Student: The target is the cytotoxic translational repressor of a toxin-antitoxin stability system from Methanoregula sp., possibly one domain of it: MPYRVLIPHHAKKQLRDIPREFASRILDALEGFAQDLDYARWDVRKVRDSPKHQPRYRLRSGDYRVTLLIAHTTLIIEVISVRRRKGNLKY

The starting design is a 90-residue minibinder: QSYDTEWIIFPYEENGELRFMLHIIKEEPDGDKGTTYYFNADELIEFIKGYKDYFSEKDYKNLIKKIKKNVELFEKGKVEDLELITVIVQ

The predicted pose of the binder on its target:
């Protein structure tokens, strides 16, 4: 039984604020992950030391990071944030 | 590239009080690492003040503004309108 992707208003706003091509790739990855829950295929990794009853996950798509909650009892993948990486240049 | 730290603040109601869960996600070479804190609004604001230098002035002011907006919404009984807050820091 496939999971449902829930994108609340603040995350929809974050997706609208990025270029359409990258937002589309993120949405495709979320739907694909929801269908098969294949963490390696969709580059989804658990965040270490997350709250025990609410583990956090990150889906990586190019320079973007999507923070997720995954509710296995209700089969919901909730998008918490969509952010482009910020940081110092690599030198 | 360099590694980013994201702060995610989840407002919620517990026992009739407004609470905030601060989840800090730090990207490290071998994966992402989380740290979690639980605060009321005043404690959260004081915690953020201790880290003021980690934020641009714009991001710091916006963060405080968003926390205070959630306090206002809660005081008006608009629990369903509480808003998650995210920010990227160094």
């Amino acid at each position: 039984m496939p999971y449902r992707v829930l994108i609340p208003h603040h995350a929809k706003k974050q997706l609208r604020d990025i270029p359409r091509e990258f937002a589309s790739r993120i949405l495709d990855a979320l739907e694909g992950f929801a269908q098969d829950l294949d963490y390696a295929r969709w580059d989804v990794r658990k965040v270490r030391d997350s709250p025990k009853h609410q583990p956090r996950y990150r889906l990586r798509s190019g320079d973007y990071r999507v923070t997720l909650l995954i509710a296995h009892t209700t089969l919901i993948i909730e998008v918490i944030s969509v952010r482009r990486r910020k940081g110092n240049l690599k030198y | 590239q360099s590694y980013d730290t994201e702060w995610i603040i989840f407002p919620y109601e517990e026992n009739g009080e407004l609470r905030f869960m601060l989840h800090i996600i730090k990207e490290e070479p071998d994966g992402d690492k989380g740290t979690t804190y639980y605060f009321n609004a005043d404690e959260l604001i004081e915690f953020i003040k201790g880290y003021k230098d980690y934020f641009s002035e714009k991001d710091y002011k916006n963060l405080i503004k968003k926390i205070k907006k959630n306090v206002e919404l809660f005081e008006k009984g608009k629990v369903e309108d509480l808003e998650l807050i995210t920010v990227i820091v160094q």

How does it sit?

Tutor: The structures and binding effects here all come from calculation rather than experiment. The binder lays its strands across an arginine-rich face, with strand 3 pairing backbone to backbone with target Arg48. Acidic side chains meet target Arg48, Arg58, Arg60 and Arg65, while hydrophobic ones cover target Val47, Thr67 and Ile80. This is our first template, the design a variant must beat.

Student: Binder Ile25 rests on target Val47 and Arg58, and loop residue Leu84 on target His10. What do I25L and L84A do?

Tutor: They bring a predicted loss. No reliable pose emerges, so contacts cannot explain it.

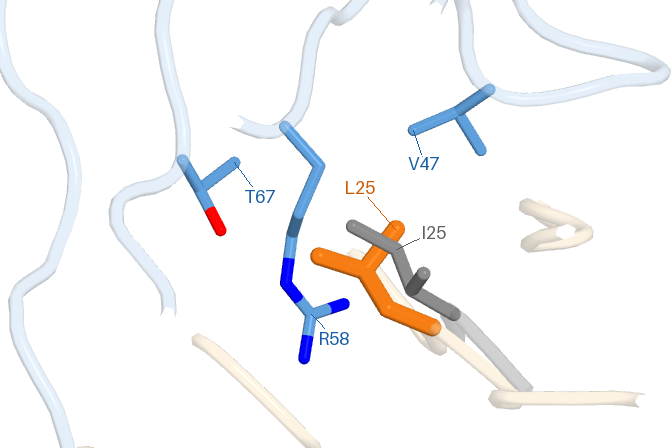
I25L near target Val47, Arg58 and Thr67, with the old side chain gray, the new one orange and target residues blue. These views use one predicted model apiece and draw its polar contacts as dashes; some don't hold up in repeat predictions, and the text doesn't count them.

Student: E27Y and D30S? Binder Glu27, on strand 2, forms salt bridges with target Arg60 and Arg65, and loop residue Asp30 with target Arg48.

Tutor: The calculation strongly disfavors them and cannot place the binder confidently. Removing acids from such a positive surface is the likely cause.

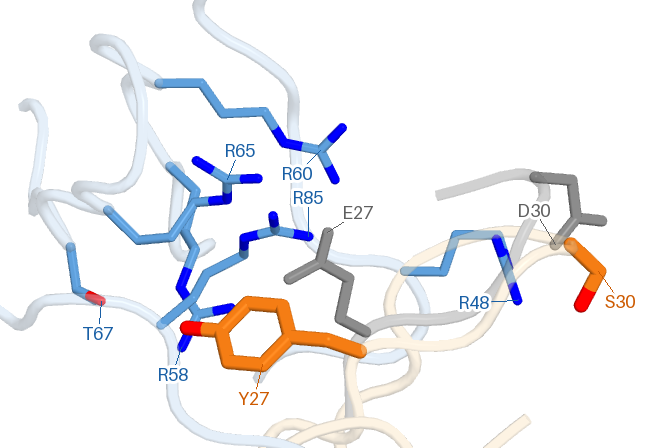
E27Y and D30S laid onto the template's pose, near target Arg48, Arg60 and Arg65.

Student: F10E and E28L? On strand 1, Phe10 lies against target Arg56 and Ile80; loop residue Glu28 pairs with target Arg48.

Tutor: A large predicted gain makes this the template. Glu10 forms a salt bridge with Arg56, Leu28 only grazes Arg48, and binder Met21 now meets target Pro51. The new charge pair plausibly helps, though neither substitution is tested alone.

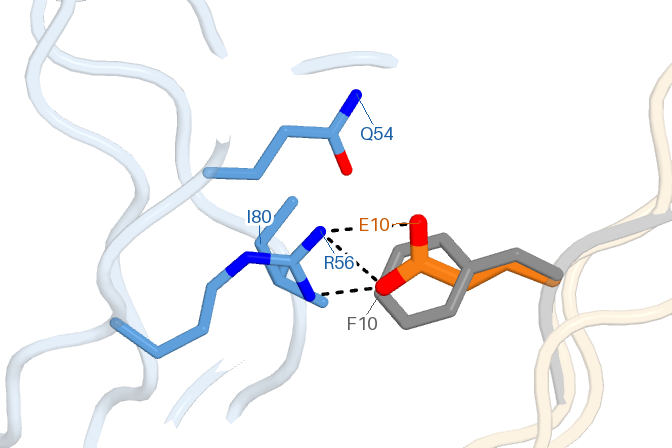
F10E beside target Arg56 and Ile80.

Student: What about E6N and T36W? Glu6, on strand 1, pairs with target Arg58 and hydrogen-bonds to Ser81; Thr36, on strand 3, touches target Pro51.

Tutor: The predicted loss is large. Trp36 spreads over target Asp49, Ser50 and Pro51, but the shorter, neutral Asn6 hardly reaches its neighbors, which may outweigh that packing.

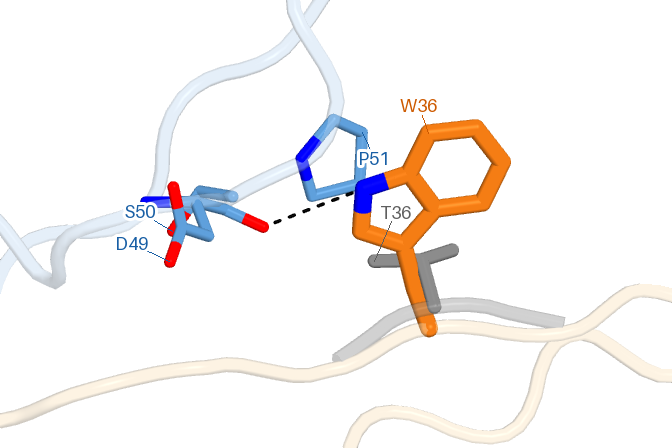
T36W beside target Asp49, Ser50 and Pro51.

Student: E6L and E10D change the acids facing target Arg58 and Arg56. What happens?

Tutor: This variant is heavily disfavored by the calculation. Asp10 keeps its salt bridge, while Leu6 merely rests on target Thr67. That points toward the loss of Glu6's polar contacts, though shortening Glu10 may contribute.

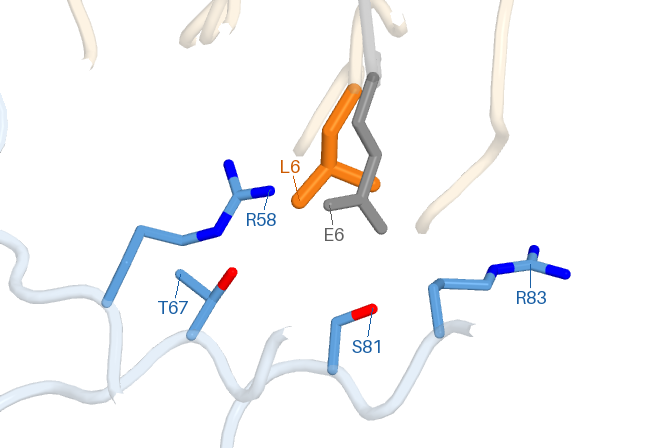
E6L among target Arg58, Thr67 and Ser81.

Student: And E10N with H23R? Binder Glu10 and His23 both contact target Arg56, and His23 also touches target Pro51.

Tutor: A large predicted loss, with no dependable pose. Removing a negative charge and adding a positive one beside Arg56 probably turns attraction into repulsion.

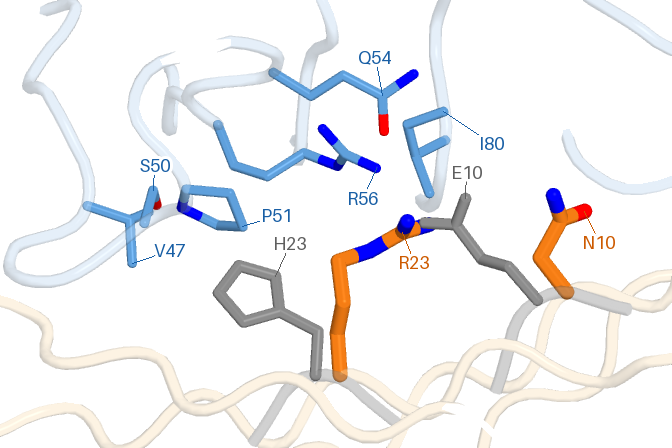
H23R and E10N around target Pro51 and Arg56.

Student: H23K changes that same strand 2 histidine, and I88V shortens a strand 4 residue lying against target Arg83 and Lys86. The result?

Tutor: The calculation disfavors the pair. Lys23 puts a positive charge close to target Arg56, and Val88 retains only Arg83. Repulsion and reduced packing could both matter.

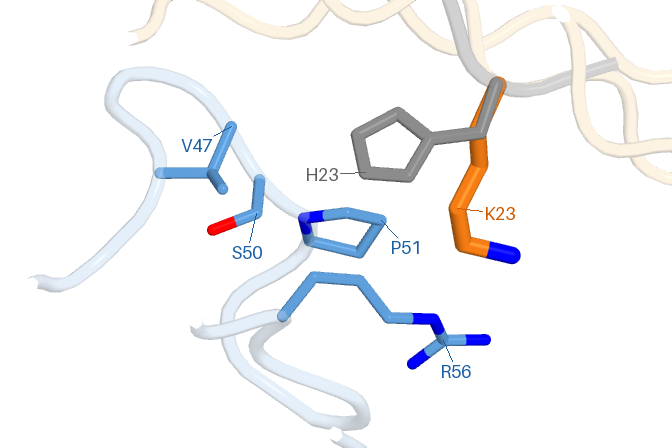
H23K near target Pro51 and Arg56.

Student: D30N and V89I, both in loops? Binder Asp30 holds target Arg48 by a salt bridge and a backbone hydrogen bond; Val89's backbone bonds to target Lys86.

Tutor: They give a predicted loss. Asn30 scarcely meets Arg48 and Ile89 has no lasting contact, so either loosened loop might be responsible.

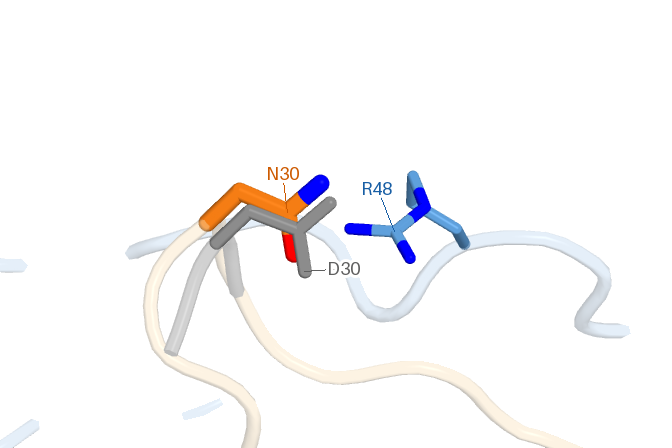
D30N beside target Arg48.

Student: How about E6Q and M21Y, where the binder meets target Arg58 and Pro51, respectively?

Tutor: The calculation comes out strongly against them. Gln6 hydrogen-bonds to target Ser81 and Arg83 but cannot form a salt bridge, and Tyr21 just brushes target Gln54. Glutamine keeps glutamate's length, suggesting that charge matters here, although Tyr21 may share the blame.

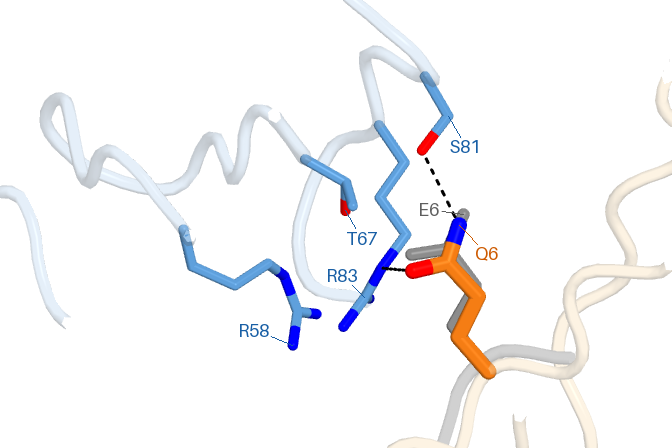
E6Q among target Arg58, Ser81 and Arg83.

Student: M21E and T86M? Binder Met21 touches target Pro51, and Thr86, on strand 4, hydrogen-bonds to target Gln14 and Arg83.

Tutor: The prediction is essentially unchanged, so the template stays. Glu21 makes little contact with Pro51, while Met86 settles against target His10, Gln14 and Ser81. New packing may offset the lost contacts.

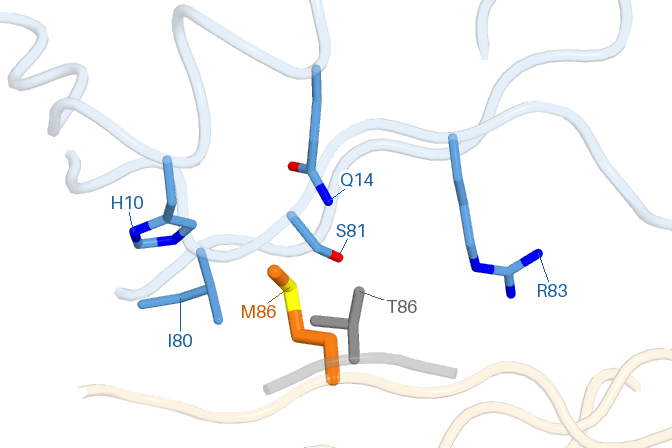
T86M near target His10, Gln14 and Ser81.

Student: E6K and K33E reverse the charges paired with target Arg58 and Asp49. How do they fare?

Tutor: There is a large predicted loss, and the pose is uncertain. Both substitutions would put like charges together, a likely explanation.

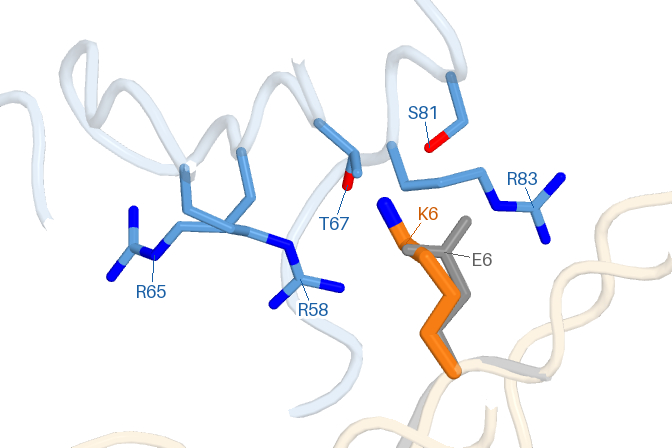
E6K laid onto the template's pose, near target Arg58, Arg65 and Arg83.

Student: E10V and E27D? Binder Glu10 pairs with target Arg56, and Glu27 with target Arg60, Arg65 and Arg85.

Tutor: They are strongly disfavored by the calculation, with no trustworthy placement. Valine cannot form a salt bridge, and aspartate may be too short for the arginine cluster, but their effects cannot be separated.

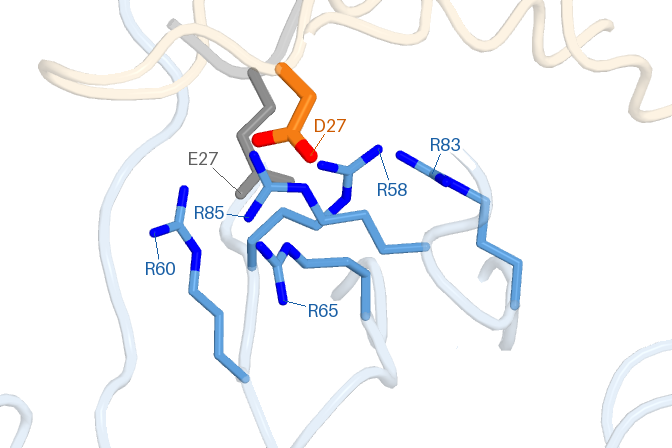
E27D facing target Arg60, Arg65 and Arg85.

Student: What of E6V with E10D, again at the partners of target Arg58 and Arg56?

Tutor: Another large predicted loss, without a reliable pose. Asp10 reaches Arg56 in an earlier variant, so uncharged Val6 is the stronger suspect.

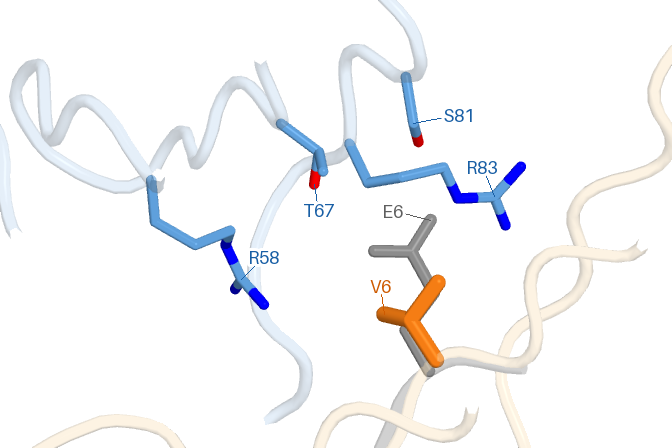
E6V near target Arg58, Ser81 and Arg83.

Student: And D30N with T35S? Binder Asp30 holds target Arg48, while Thr35, on strand 3, only skims target Asp49.

Tutor: This variant is disfavored by the calculation. Ser35 skims Asp49 as before; Asn30 keeps the backbone hydrogen bond but loses the salt bridge. Both D30N variants fall behind, suggesting that the charge is useful.

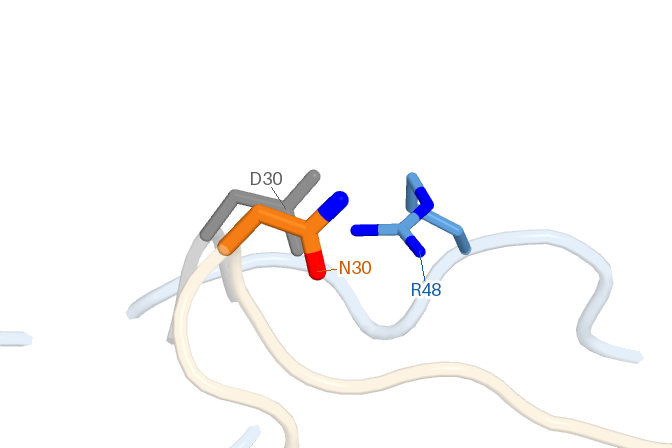
D30N next to target Arg48.

Student: L84T and T86S? Binder Leu84 leans on target His10, and Thr86 bonds to target Gln14 and Arg83.

Tutor: The calculation favors them, and both enter the template. Thr84 still meets His10, while Ser86 makes only light contacts. Elsewhere, binder Glu83 gains a salt bridge with target Lys13, and binder Glu10 reaches target Ile80. A small resettling may help, since the local contacts do not explain the gain.

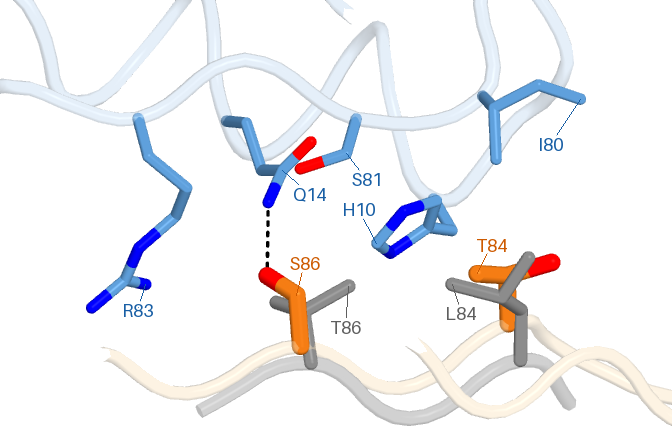
T86S and L84T near target His10, Gln14 and Arg83.

Student: E27L and T84D? Binder Glu27 pairs with the arginine cluster, and Thr84 sits on target His10.

Tutor: The result is a large predicted loss. Leu27 gives up the salt bridges, and Asp84, though touching target His10 and Ile80, lies near target Glu78. Lost attraction and added repulsion probably combine.

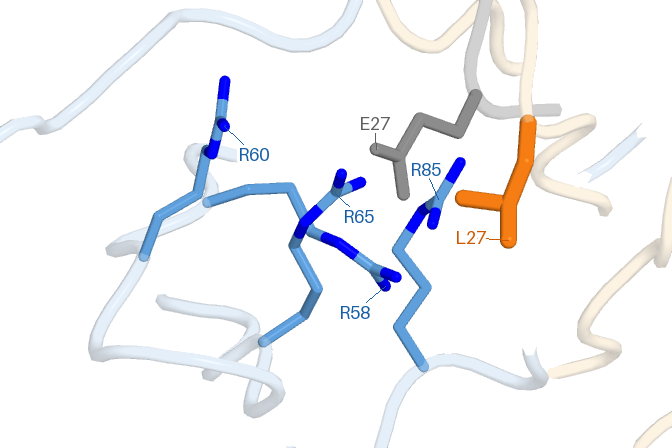
E27L facing target Arg60, Arg65 and Arg85.

Student: Y3P and G34A? Loop residue Tyr3 has no persistent target contact, and Gly34, on strand 3, pairs with the backbone of target Arg48.

Tutor: They yield a predicted gain and are carried forward. Ala34 keeps the backbone bond and adds packing against target Ser50. Pro3 makes no steady contact, but neighboring Asp4 gains a salt bridge with target Arg85. The added methyl group, a stiffer loop, or both could help.

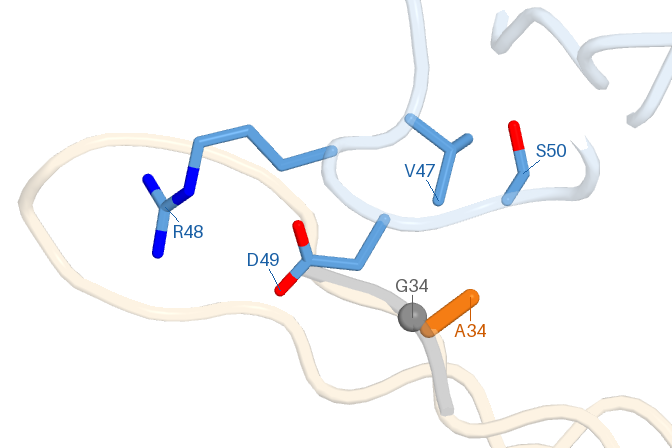
G34A beside target Arg48 and Ser50.

Student: D4E and E83G, in the loops? Binder Asp4 pairs with target Arg85 and bonds to the backbone of Lys86 and Gly87; binder Glu83 now hydrogen-bonds to target His9.

Tutor: The calculation strongly disfavors this variant. Glu4 keeps the Lys86 bond but loses the salt bridge and the Gly87 bond, and Gly83 lets go of the target. The longer acid may fit poorly, and glycine may loosen its loop.

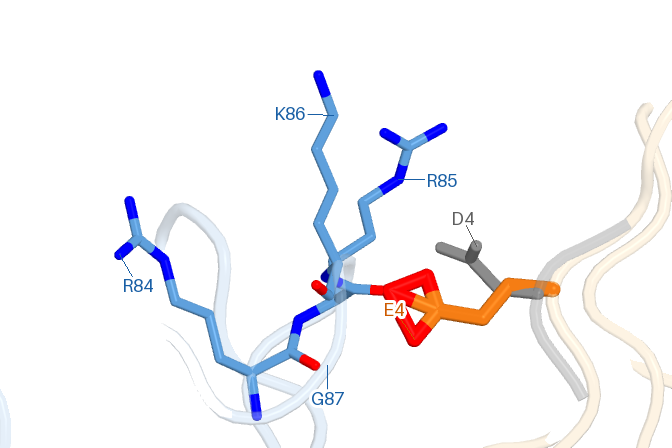
D4E near target Arg85, Lys86 and Gly87.

Student: Which design is best overall?

Tutor: The one carrying Y3P, F10E, E28L, G34A, L84T and T86S. It shows a large predicted gain over the start, with a confidently modelled interface: QSPDTEWIIEPYEENGELRFMLHIIKELPDGDKATTYYFNADELIEFIKGYKDYFSEKDYKNLIKKIKKNVELFEKGKVEDLETISVIVQ

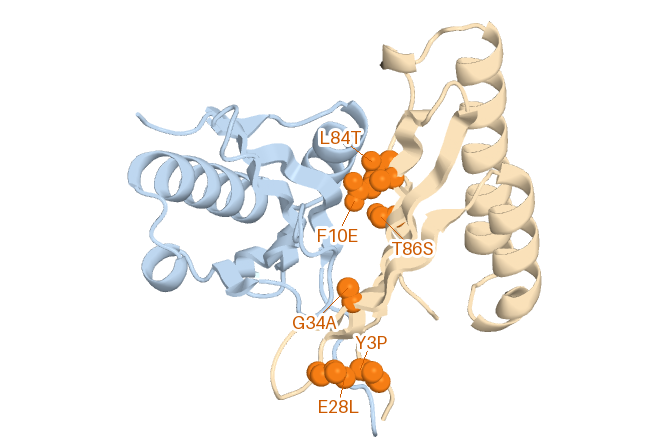
The final complex, with the target pale blue, the binder pale orange and side chains that differ from the start as orange spheres.

Student: So what does this target want from a binder?

Tutor: The predictions favor well-placed acids: binder Glu6 against target Arg58, Glu10 against Arg56, Glu27 against Arg65 and Arg85, Asp30 against Arg48, and Asp4 against Arg85. Reach appears to matter too, with glutamate preferred at those strand positions and aspartate in the loops. Not every acid is needed, since Glu28 is replaced in a favored variant.

Around these charges, the favored designs keep strand 3 paired with target Arg48, and position 34 accommodates alanine. Hydrophobic Ile8, Ile25 and Ile88 cover target Thr67, Val47 and Arg83, binder His23 lies against target Pro51 and Arg56, and small polar residues suit binder positions 84 and 86.

Because the substitutions come in pairs, each individual preference is an inference. Still, the predictions consistently argue against neutralizing or reversing the key acids, shortening the strand glutamates, or placing a positive side chain beside target Arg56.